Interviewer: The target is a DUF7336 domain-containing protein from Eubacteriales, with this sequence: MKKLYLVYGNTWFGGYGEEIHIFGVFSSRKMAEKVKKQAEDEYFEQDQQSRFTELNDRSEVEFYIVEIPEDTRIDEKLGGYIE

The starting antibody Fv is: VH: QVQLVQSGAEVKKPGSSVKVSCKASGGTSSINSISWVRQAPGQGLEWMGWIDPLLEKRNYAQKFQGRVIITADESSNTAYMELNSLKSEDTAVYYCAKITLVRNGRGPGGIAYAMAIWGQGTMVTVSS VL: DIVLTQTPLSLPVSLGDQASISCRSSQSLLDGNGFSELHWYLQKPGQSPKLLIYKASFRLSGVPDRFSGSGSGTDFTLKISRVEAEDLGVYFCSQGIINQPYTFGAGTKLELK

Here is the predicted structure of the unmutated complex.
Amino acid sequence: MKKLYLVYGNTWFGGYGEEIHIFGVFSSRKMAEKVKKQAEDEYFEQDQQSRFTELNDRSEVEFYIVEIPEDTRIDEKLGGYIE
Amino acid sequence: QVQLVQSGAEVKKPGSSVKVSCKASGGTSSINSISWVRQAPGQGLEWMGWIDPLLEKRNYAQKFQGRVIITADESSNTAYMELNSLKSEDTAVYYCAKITLVRNGRGPGGIAYAMAIWGQGTMVTVSS
Amino acid sequence: DIVLTQTPLSLPVSLGDQASISCRSSQSLLDGNGFSELHWYLQKPGQSPKLLIYKASFRLSGVPDRFSGSGSGTDFTLKISRVEAEDLGVYFCSQGIINQPYTFGAGTKLELK
Repeated sequence: MKKLYLVYGNTWFGGYGEEIHIFGVFSSRKMAEKVKKQAEDEYFEQDQQSRFTELNDRSEVEFYIVEIPEDTRIDEKLGGYIE
Repeated sequence: QVQLVQSGAEVKKPGSSVKVSCKASGGTSSINSISWVRQAPGQGLEWMGWIDPLLEKRNYAQKFQGRVIITADESSNTAYMELNSLKSEDTAVYYCAKITLVRNGRGPGGIAYAMAIWGQGTMVTVSS
Repeated sequence: DIVLTQTPLSLPVSLGDQASISCRSSQSLLDGNGFSELHWYLQKPGQSPKLLIYKASFRLSGVPDRFSGSGSGTDFTLKISRVEAEDLGVYFCSQGIINQPYTFGAGTKLELK
């Protein structure tokens, strides 16, 4: 059974609501971990270049990897996990 | 902020090769999702190819297939574009550009990958 | 191969005018998620291109709100509500997504009358 790795995270850090962004789906967990780190780094860097920064520390940006089996029903919750 | 700094201008003879470098510096971003785009004098922009060493992928525009070699060295945060068998019509400014996360204004929404960071350009002149 | 056709190629204006630039794609740029992968850049003389609008209508952070993008599928428009001197230069539309080939329109030169 082929396993895939979905990289995602909530890119909404203020106000009301939630915005879940998918950064990619990979067949290698190692590649998924590299993409997760890259996305976290880039998001934090983009926030720090804003006139009104919302984040104080890089660790406040935390994205996730979910293992997803191919062609299989899954029962995974996105978003609620972050909150 | 991440910056892309390119190697200096070059003058080349027809039939030779050129290798232009593009170094990512500043910020926490590494050398990935780099496109090469050229612009002949007074002309528009022409995409040449793309590399992402993190994804272990690269693509070349069909026009440059067989003449262009795009590589990256992750340890030095540097991408390279080599163009072989130069002709006078290859005289152009060569840009590297990075695809990175962007957002629209302040607040939530509109997160995307876009080609938002550009190097300063490298003039390559092919003449005898 | 996707072809982007910009009109006009030259757009003379007076400062304070509204400007409108068209980009037409030979193929639909609409992705499976309802977004058109059409982007707008400004290149001022002697400078690298700068991204203004991505995915047809999203204004990049820091871009003035006098710039707006619209359209979907094959027909796209960039509007400048009141042209300022710093807006002069060549505007390019572009199509592309991460990991895929990009193409550019021929450009529209925004210049003073």

Designer: Every structure and change in binding described here is a computational prediction, with no laboratory measurement behind it.

Interviewer: We number sequentially along each chain, marking antibody residues HC for heavy or LC for light. What do HC G107R and P108R do in CDR-H3?

Designer: They are predicted to improve binding, and this variant becomes the working design. HC Arg108 lies against the target's Trp12, as the proline does, but also donates hydrogen bonds to the backbone of Tyr16 and Glu18, which proline cannot. HC Arg107 only grazes Trp12, where the glycine has no lasting contact.

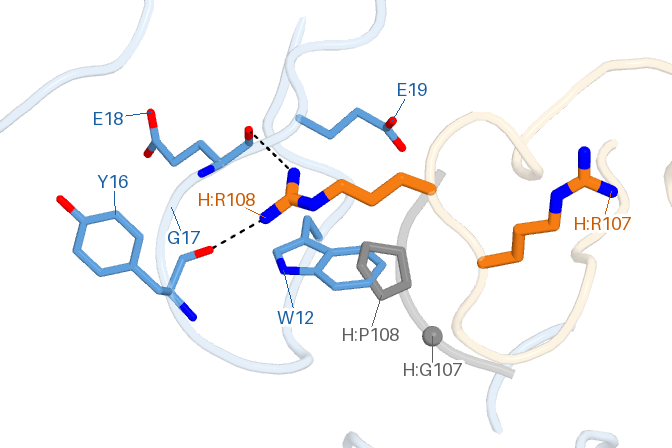
HC P108R and G107R are shown with old side chains in gray, new ones in orange, and target Trp12 and Tyr16 through Glu19 in blue. Here and below, any dashes link polar atoms that lie close in one sampled model; some don't hold up in repeat predictions, and the text doesn't count them.

Interviewer: What about HC L54I and R108P with LC F35E?

Designer: That combination is predicted to impair binding severely. The antibody cannot be placed reliably, so its new contacts are unknown. Losing the hydrogen bonds of HC Arg108 is a plausible cause, though the CDR-H2 and CDR-L1 edits may contribute.

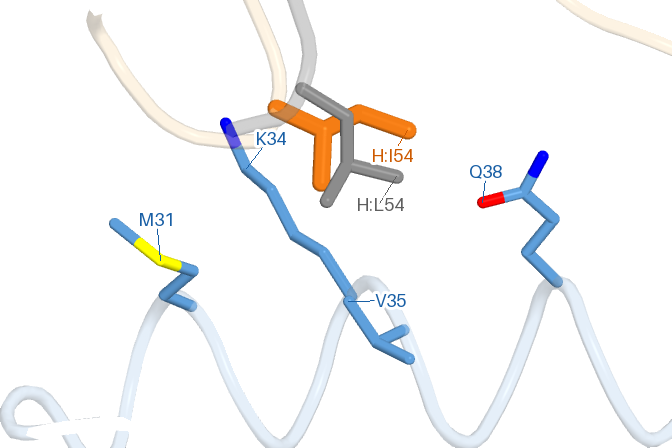
HC L54I is shown beside target Met31, Lys34, Val35 and Gln38.

Interviewer: And HC R108P alone?

Designer: It is predicted to destabilize the complex greatly. The proline makes no lasting contact, so the links to target Trp12, Tyr16 and Glu18 disappear. HC Arg103, Ile111 and Tyr113 also lose contacts with target Glu54, Thr11 and Phe23, respectively. This suggests that HC Arg108 anchors the loop, and that HC Arg107 cannot stand in for it.

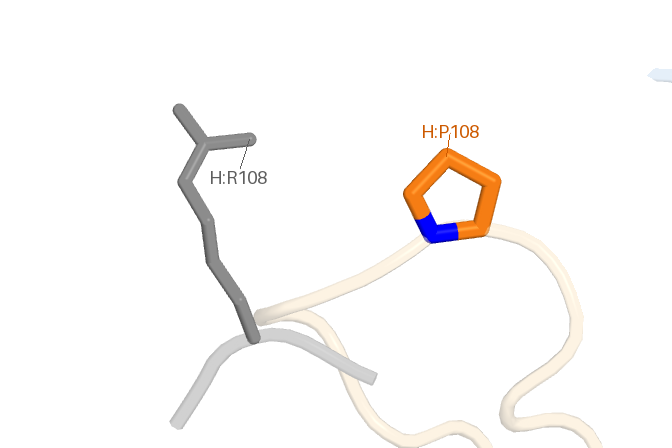
HC R108P is shown with the old binder laid onto the new pose.

Interviewer: How do HC L54I and L101Y fare?

Designer: A large impairment of binding is predicted. HC Ile54 keeps target Lys34 and Gln38 but loses Val35. In CDR-H3, HC Tyr101 keeps target Glu42 and Tyr43 but trades Phe23 for Gln46. Despite some new contacts elsewhere, HC Arg108 loses its packing and hydrogen bonds, so the bulkier tyrosine may be displacing the loop.

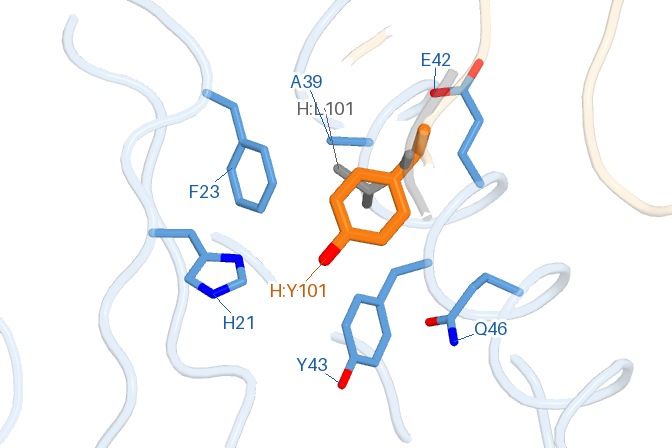
HC L101Y is shown among target Phe23, Glu42, Tyr43 and Gln46.

Interviewer: What happens with HC T100K, R103T and R108F?

Designer: The complex is predicted to be strongly destabilized, with no dependable arrangement. Threonine cannot reproduce the salt bridges from HC Arg103 to target Asp47 and Glu54, and a phenylalanine side chain cannot donate the hydrogen bonds of HC Arg108. The lysine also adds length near target Glu42. These effects cannot be separated.

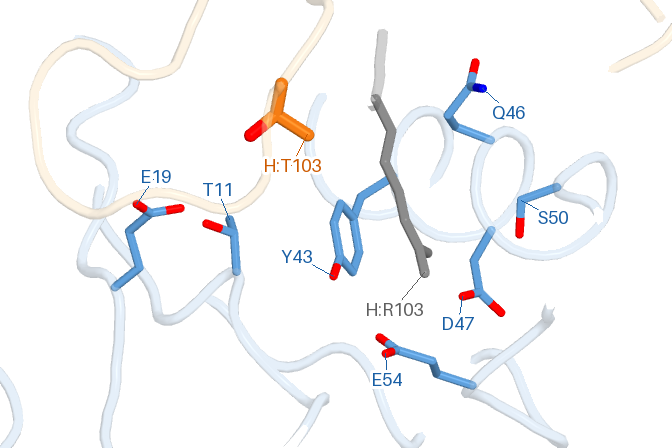
HC R103T is laid onto the earlier design's pose near target Tyr43, Asp47 and Glu54.

Interviewer: Suppose the edits are HC L54I, R108P and I111P.

Designer: They are predicted to impair binding sharply, and no clear binding mode emerges. HC R108P is already damaging alone. This variant also replaces HC Ile111, which rests against target Thr11 and Tyr43, with a proline that may restrict the shape of CDR-H3.

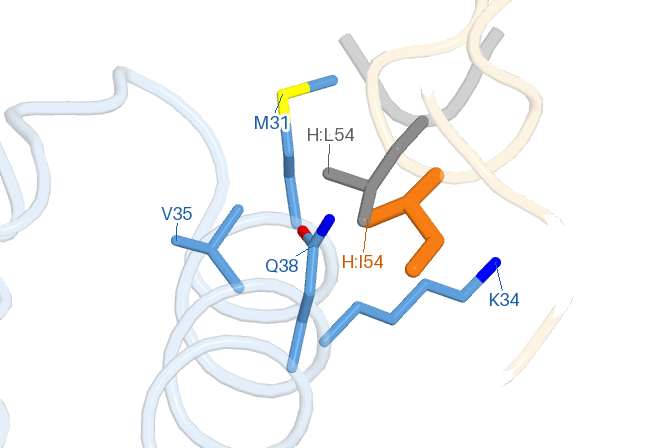
HC L54I appears with target Met31, Lys34, Val35 and Gln38.

Interviewer: What does HC G109L do?

Designer: It is predicted to impair binding. The backbone of HC Gly109 hydrogen-bonds to target Glu19, whereas leucine merely brushes that residue. Next door, HC Arg108 loses its bonds to target Tyr16 and Glu18. Glycine's flexibility probably lets this stretch fit the target loop.

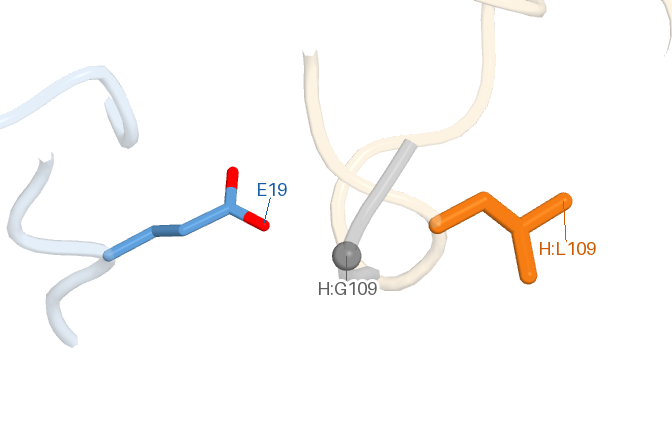
HC G109L is shown next to target Glu19.

Interviewer: And HC N32Y, R58Q and R108P together?

Designer: Marked destabilization is predicted, and the antibody's placement is uncertain. In the working design, HC Asn32 of CDR-H1 touches target Gln38, while HC Arg58 of CDR-H2 has no regular partner. HC R108P could account for the outcome, so we learn little about the other edits.

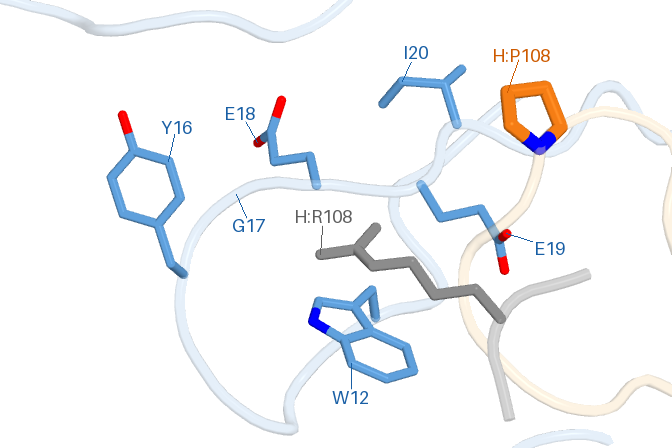
HC R108P is laid onto the earlier design's pose beside target Trp12, Tyr16 and Glu18.

Interviewer: What about HC G27R in CDR-H1?

Designer: This edit is predicted to destabilize the complex. The glycine lightly touches target Glu45, but arginine finds no lasting partner despite its complementary charge. HC Thr28 loses its backbone hydrogen bond to Glu45, although HC Leu101 gains one to target Glu42. A long side chain may disturb the local backbone.

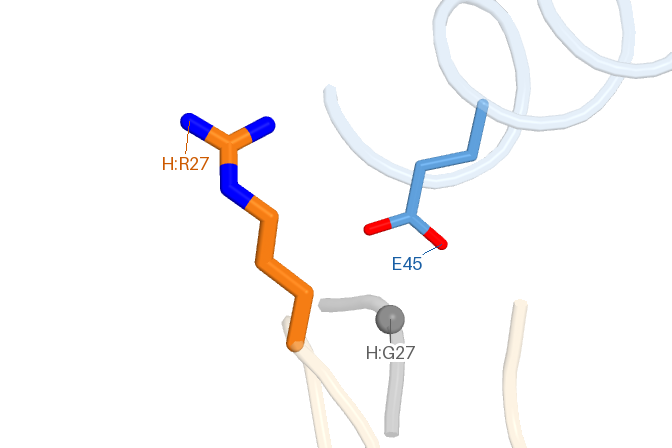
HC G27R is shown near target Glu45.

Interviewer: How does HC G27K do alongside HC R108W?

Designer: Binding is predicted to be heavily impaired, with no trustworthy structure to inspect. Tryptophan offers a broad packing surface, but probably cannot mimic the way HC Arg108 reaches the target backbone. The lysine's share of the loss is unknown.

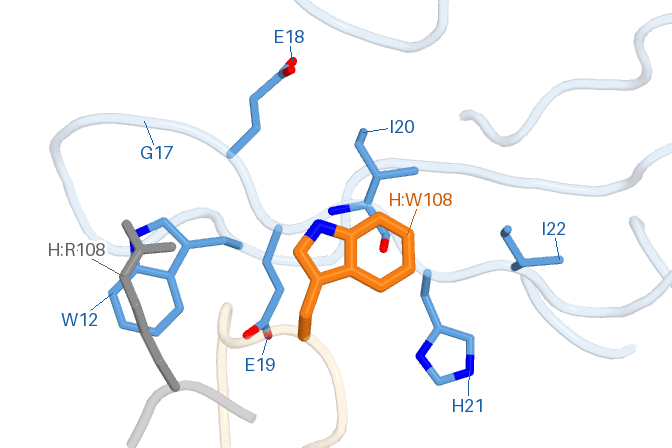
HC R108W is laid onto the earlier design's pose near target Trp12, Glu18 and Glu19.

Interviewer: What comes of HC L55Y, R103H and R108I?

Designer: They are predicted to destabilize the complex severely, leaving its geometry unresolved. HC Leu55 in CDR-H2 normally sits against target Phe26 and Met31, and tyrosine's fit there is unknown. Both arginines give way to shorter, largely uncharged side chains, which likely suit this acidic surface poorly.

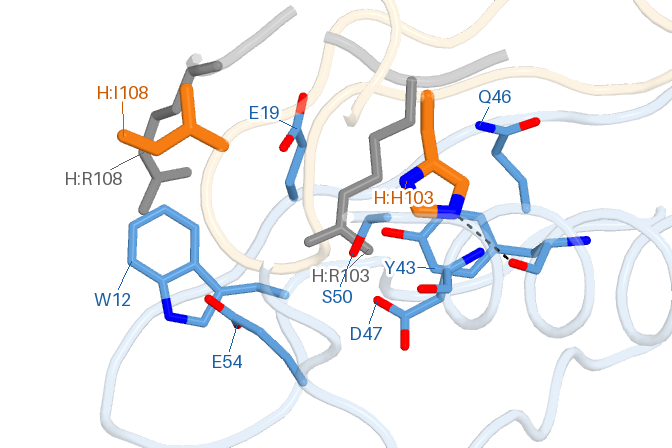
HC R103H and R108I are shown with target Trp12, Tyr43, Asp47 and Glu54.

Interviewer: And HC N32K, L101D and I111T?

Designer: The prediction is greatly impaired binding, without a reliable docking position. In the working design, HC Leu101 and Ile111 both lean on target Tyr43, and the leucine also meets Phe23 and Glu42. Polar replacements may weaken that packing, and aspartate could repel Glu42. The lysine near target Gln38 cannot be judged separately.

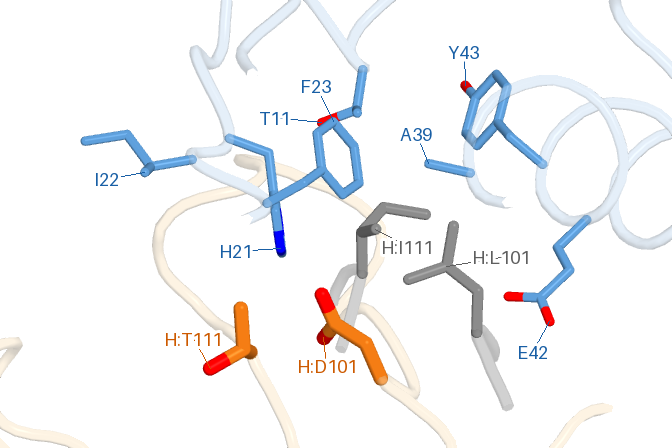
HC L101D and I111T are laid onto the earlier design's pose by target Thr11, Phe23, Glu42 and Tyr43.

Interviewer: What does HC G105K do in CDR-H3?

Designer: It is predicted to stabilize the complex and joins the working design. Where glycine has no lasting contact, lysine forms a salt bridge with target Asp47 and lies along Asp47 and Glu54. It also hydrogen-bonds to target Ser50 and the backbone of Asp47 and Phe52. A long, positive side chain seems well matched to this cluster of oxygens. HC Arg103 additionally engages target Tyr43, and HC Ile111 regains target His21.

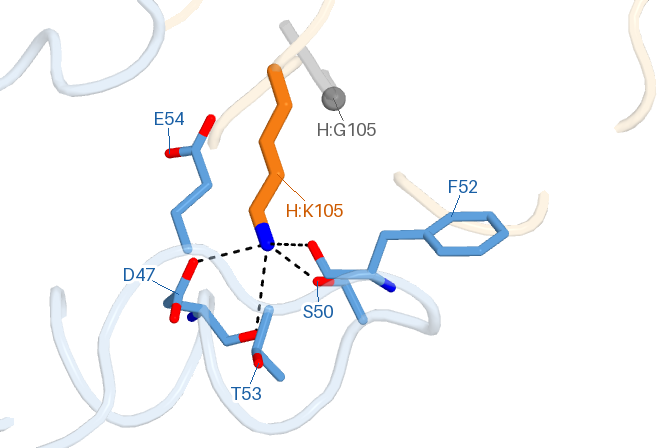
HC G105K is shown with target Asp47, Ser50, Phe52, Thr53 and Glu54.

Interviewer: How about HC L54Q with HC R103L?

Designer: The pair is predicted to impair binding. HC Gln54 only skims the target helix that leucine rests on. HC Leu103 still packs against target Tyr43 and Gln46, but loses the hydrogen bond to Tyr43 and the salt bridges to Asp47 and Glu54. HC Lys105 also loses its bond to the backbone of target Asp47. Either edit could be responsible.

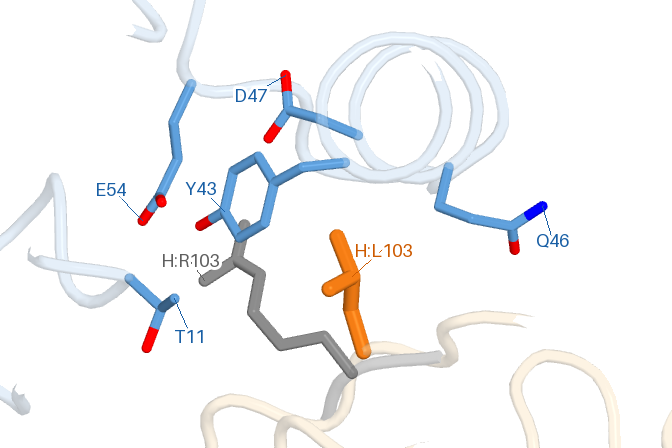
HC R103L is shown among target Tyr43, Gln46, Asp47 and Glu54.

Interviewer: What follows from HC L101Y, R108V and I111T?

Designer: The complex is predicted to be greatly destabilized. The antibody shifts, and the edited residues all lose their hold, including the packing against target Trp12, Phe23 and Tyr43. A new salt bridge from HC Glu56 to target Lys34 apparently cannot compensate.

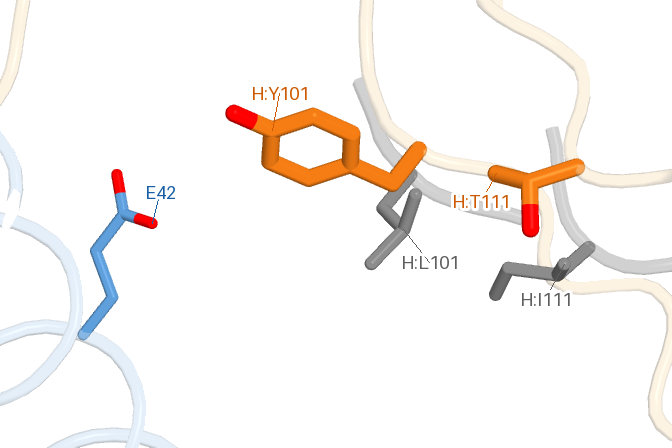
HC L101Y and I111T are shown near target Glu42, with the old binder laid onto the new pose.

Interviewer: And HC L54I and I99T with LC L60Y?

Designer: These are predicted to improve binding, and all enter the working design. HC Ile54 keeps target Lys34 and Gln38 while losing Val35. HC Thr99 in CDR-H3 gains a faint contact with target Glu42, and LC position 60 in CDR-L2 has no regular contact before or after. HC Asn32 gains a hydrogen bond to target Gln38, but the contacts do not clearly explain the gain or single out an edit.

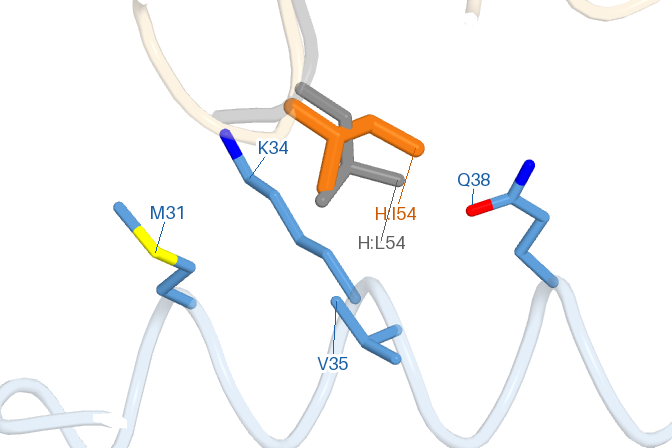
HC L54I is shown alongside target Met31, Lys34, Val35 and Gln38.

Interviewer: What is the effect of HC T100R?

Designer: On its own, it is predicted to impair binding drastically, and no convincing complex forms in the model. HC Thr100 hydrogen-bonds to target Glu42. Arginine complements that charge, but is probably too large for the space.

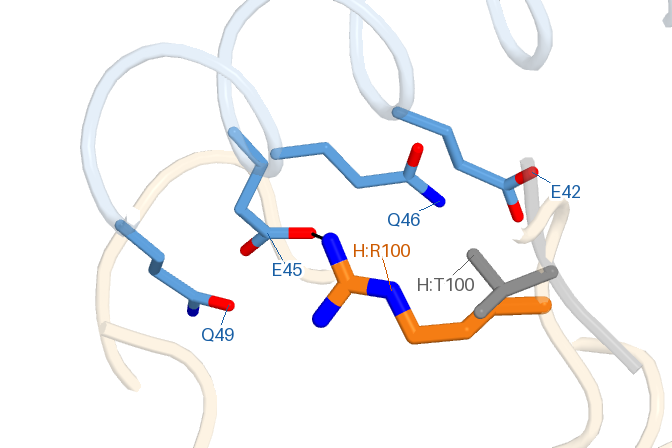
HC T100R is shown with target Glu42, Glu45, Gln46 and Gln49.

Interviewer: What about HC R103L, K105Y and R108N?

Designer: They are predicted to destabilize the complex strongly. HC Leu103 gives up the arginine's contacts for a backbone hydrogen bond to target Gln46. HC Tyr105 leaves the lysine's acidic site for target Phe23, Glu42, Tyr43 and Gln46, and HC Asn108 only grazes target His21. HC Thr100 and Leu101 lose contacts with target Glu42. The loop appears to rearrange without these positive side chains.

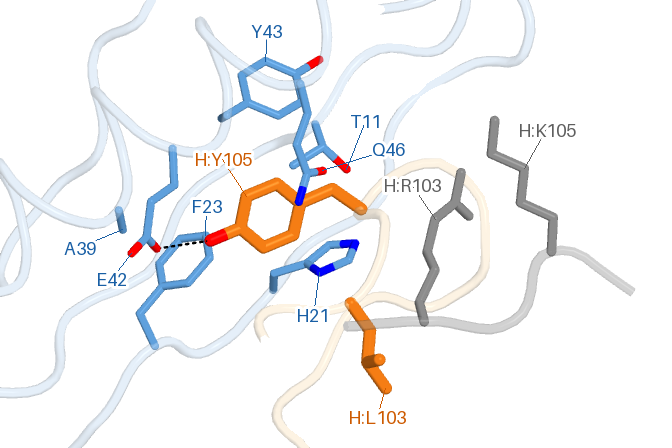
HC K105Y and R103L are shown near target Phe23, Glu42, Tyr43 and Gln46, with the old binder laid onto the new pose.

Interviewer: Which design comes out best overall?

Designer: It carries HC L54I, I99T, G105K, G107R and P108R, plus LC L60Y. Together they are predicted to improve binding greatly over the start, with moderate confidence in the modelled interface. Its sequence is: VH: QVQLVQSGAEVKKPGSSVKVSCKASGGTSSINSISWVRQAPGQGLEWMGWIDPILEKRNYAQKFQGRVIITADESSNTAYMELNSLKSEDTAVYYCAKTTLVRNKRRRGGIAYAMAIWGQGTMVTVSS VL: DIVLTQTPLSLPVSLGDQASISCRSSQSLLDGNGFSELHWYLQKPGQSPKLLIYKASFRYSGVPDRFSGSGSGTDFTLKISRVEAEDLGVYFCSQGIINQPYTFGAGTKLELK

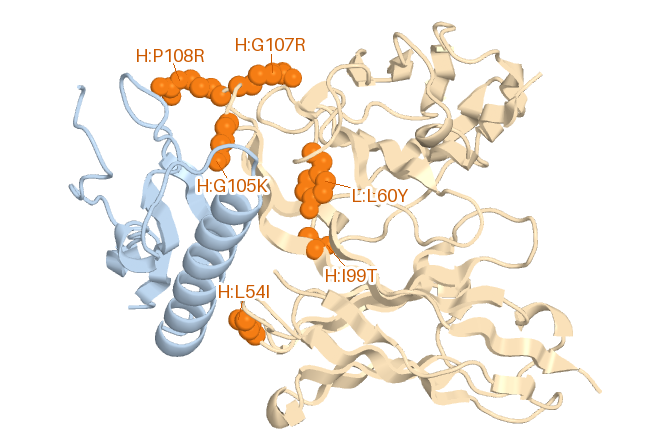
The whole final complex shows the target in pale blue and the binder in pale orange, with side chains that differ from the start as orange spheres.

Interviewer: What does this target want from a binder?

Designer: The predictions favor a CDR-H3 with long, positive side chains at specific sites. HC Arg108 reaches target Trp12 and the backbone of Tyr16 and Glu18, while HC Lys105 and Arg103 engage the acidic patch around target Asp47 and Glu54. Single edits support the first two, whereas HC Arg103 changes only in combinations.

They also favor aliphatic HC Leu101 and Ile111 against the target's aromatic His21, Phe23 and Tyr43, again on evidence from combined edits. Small residues fit best at HC Gly109 and at HC Thr100, which joins HC Lys98 in holding target Glu42. HC Asn32 and a leucine or isoleucine at HC position 54 cover the target helix around Gln38.

The predictions argue against removing the positive anchors or making the aliphatic contacts polar or bulkier. They also discourage adding charge merely because an acidic residue is near, since arginine at HC position 27 or 100 is predicted to impair binding.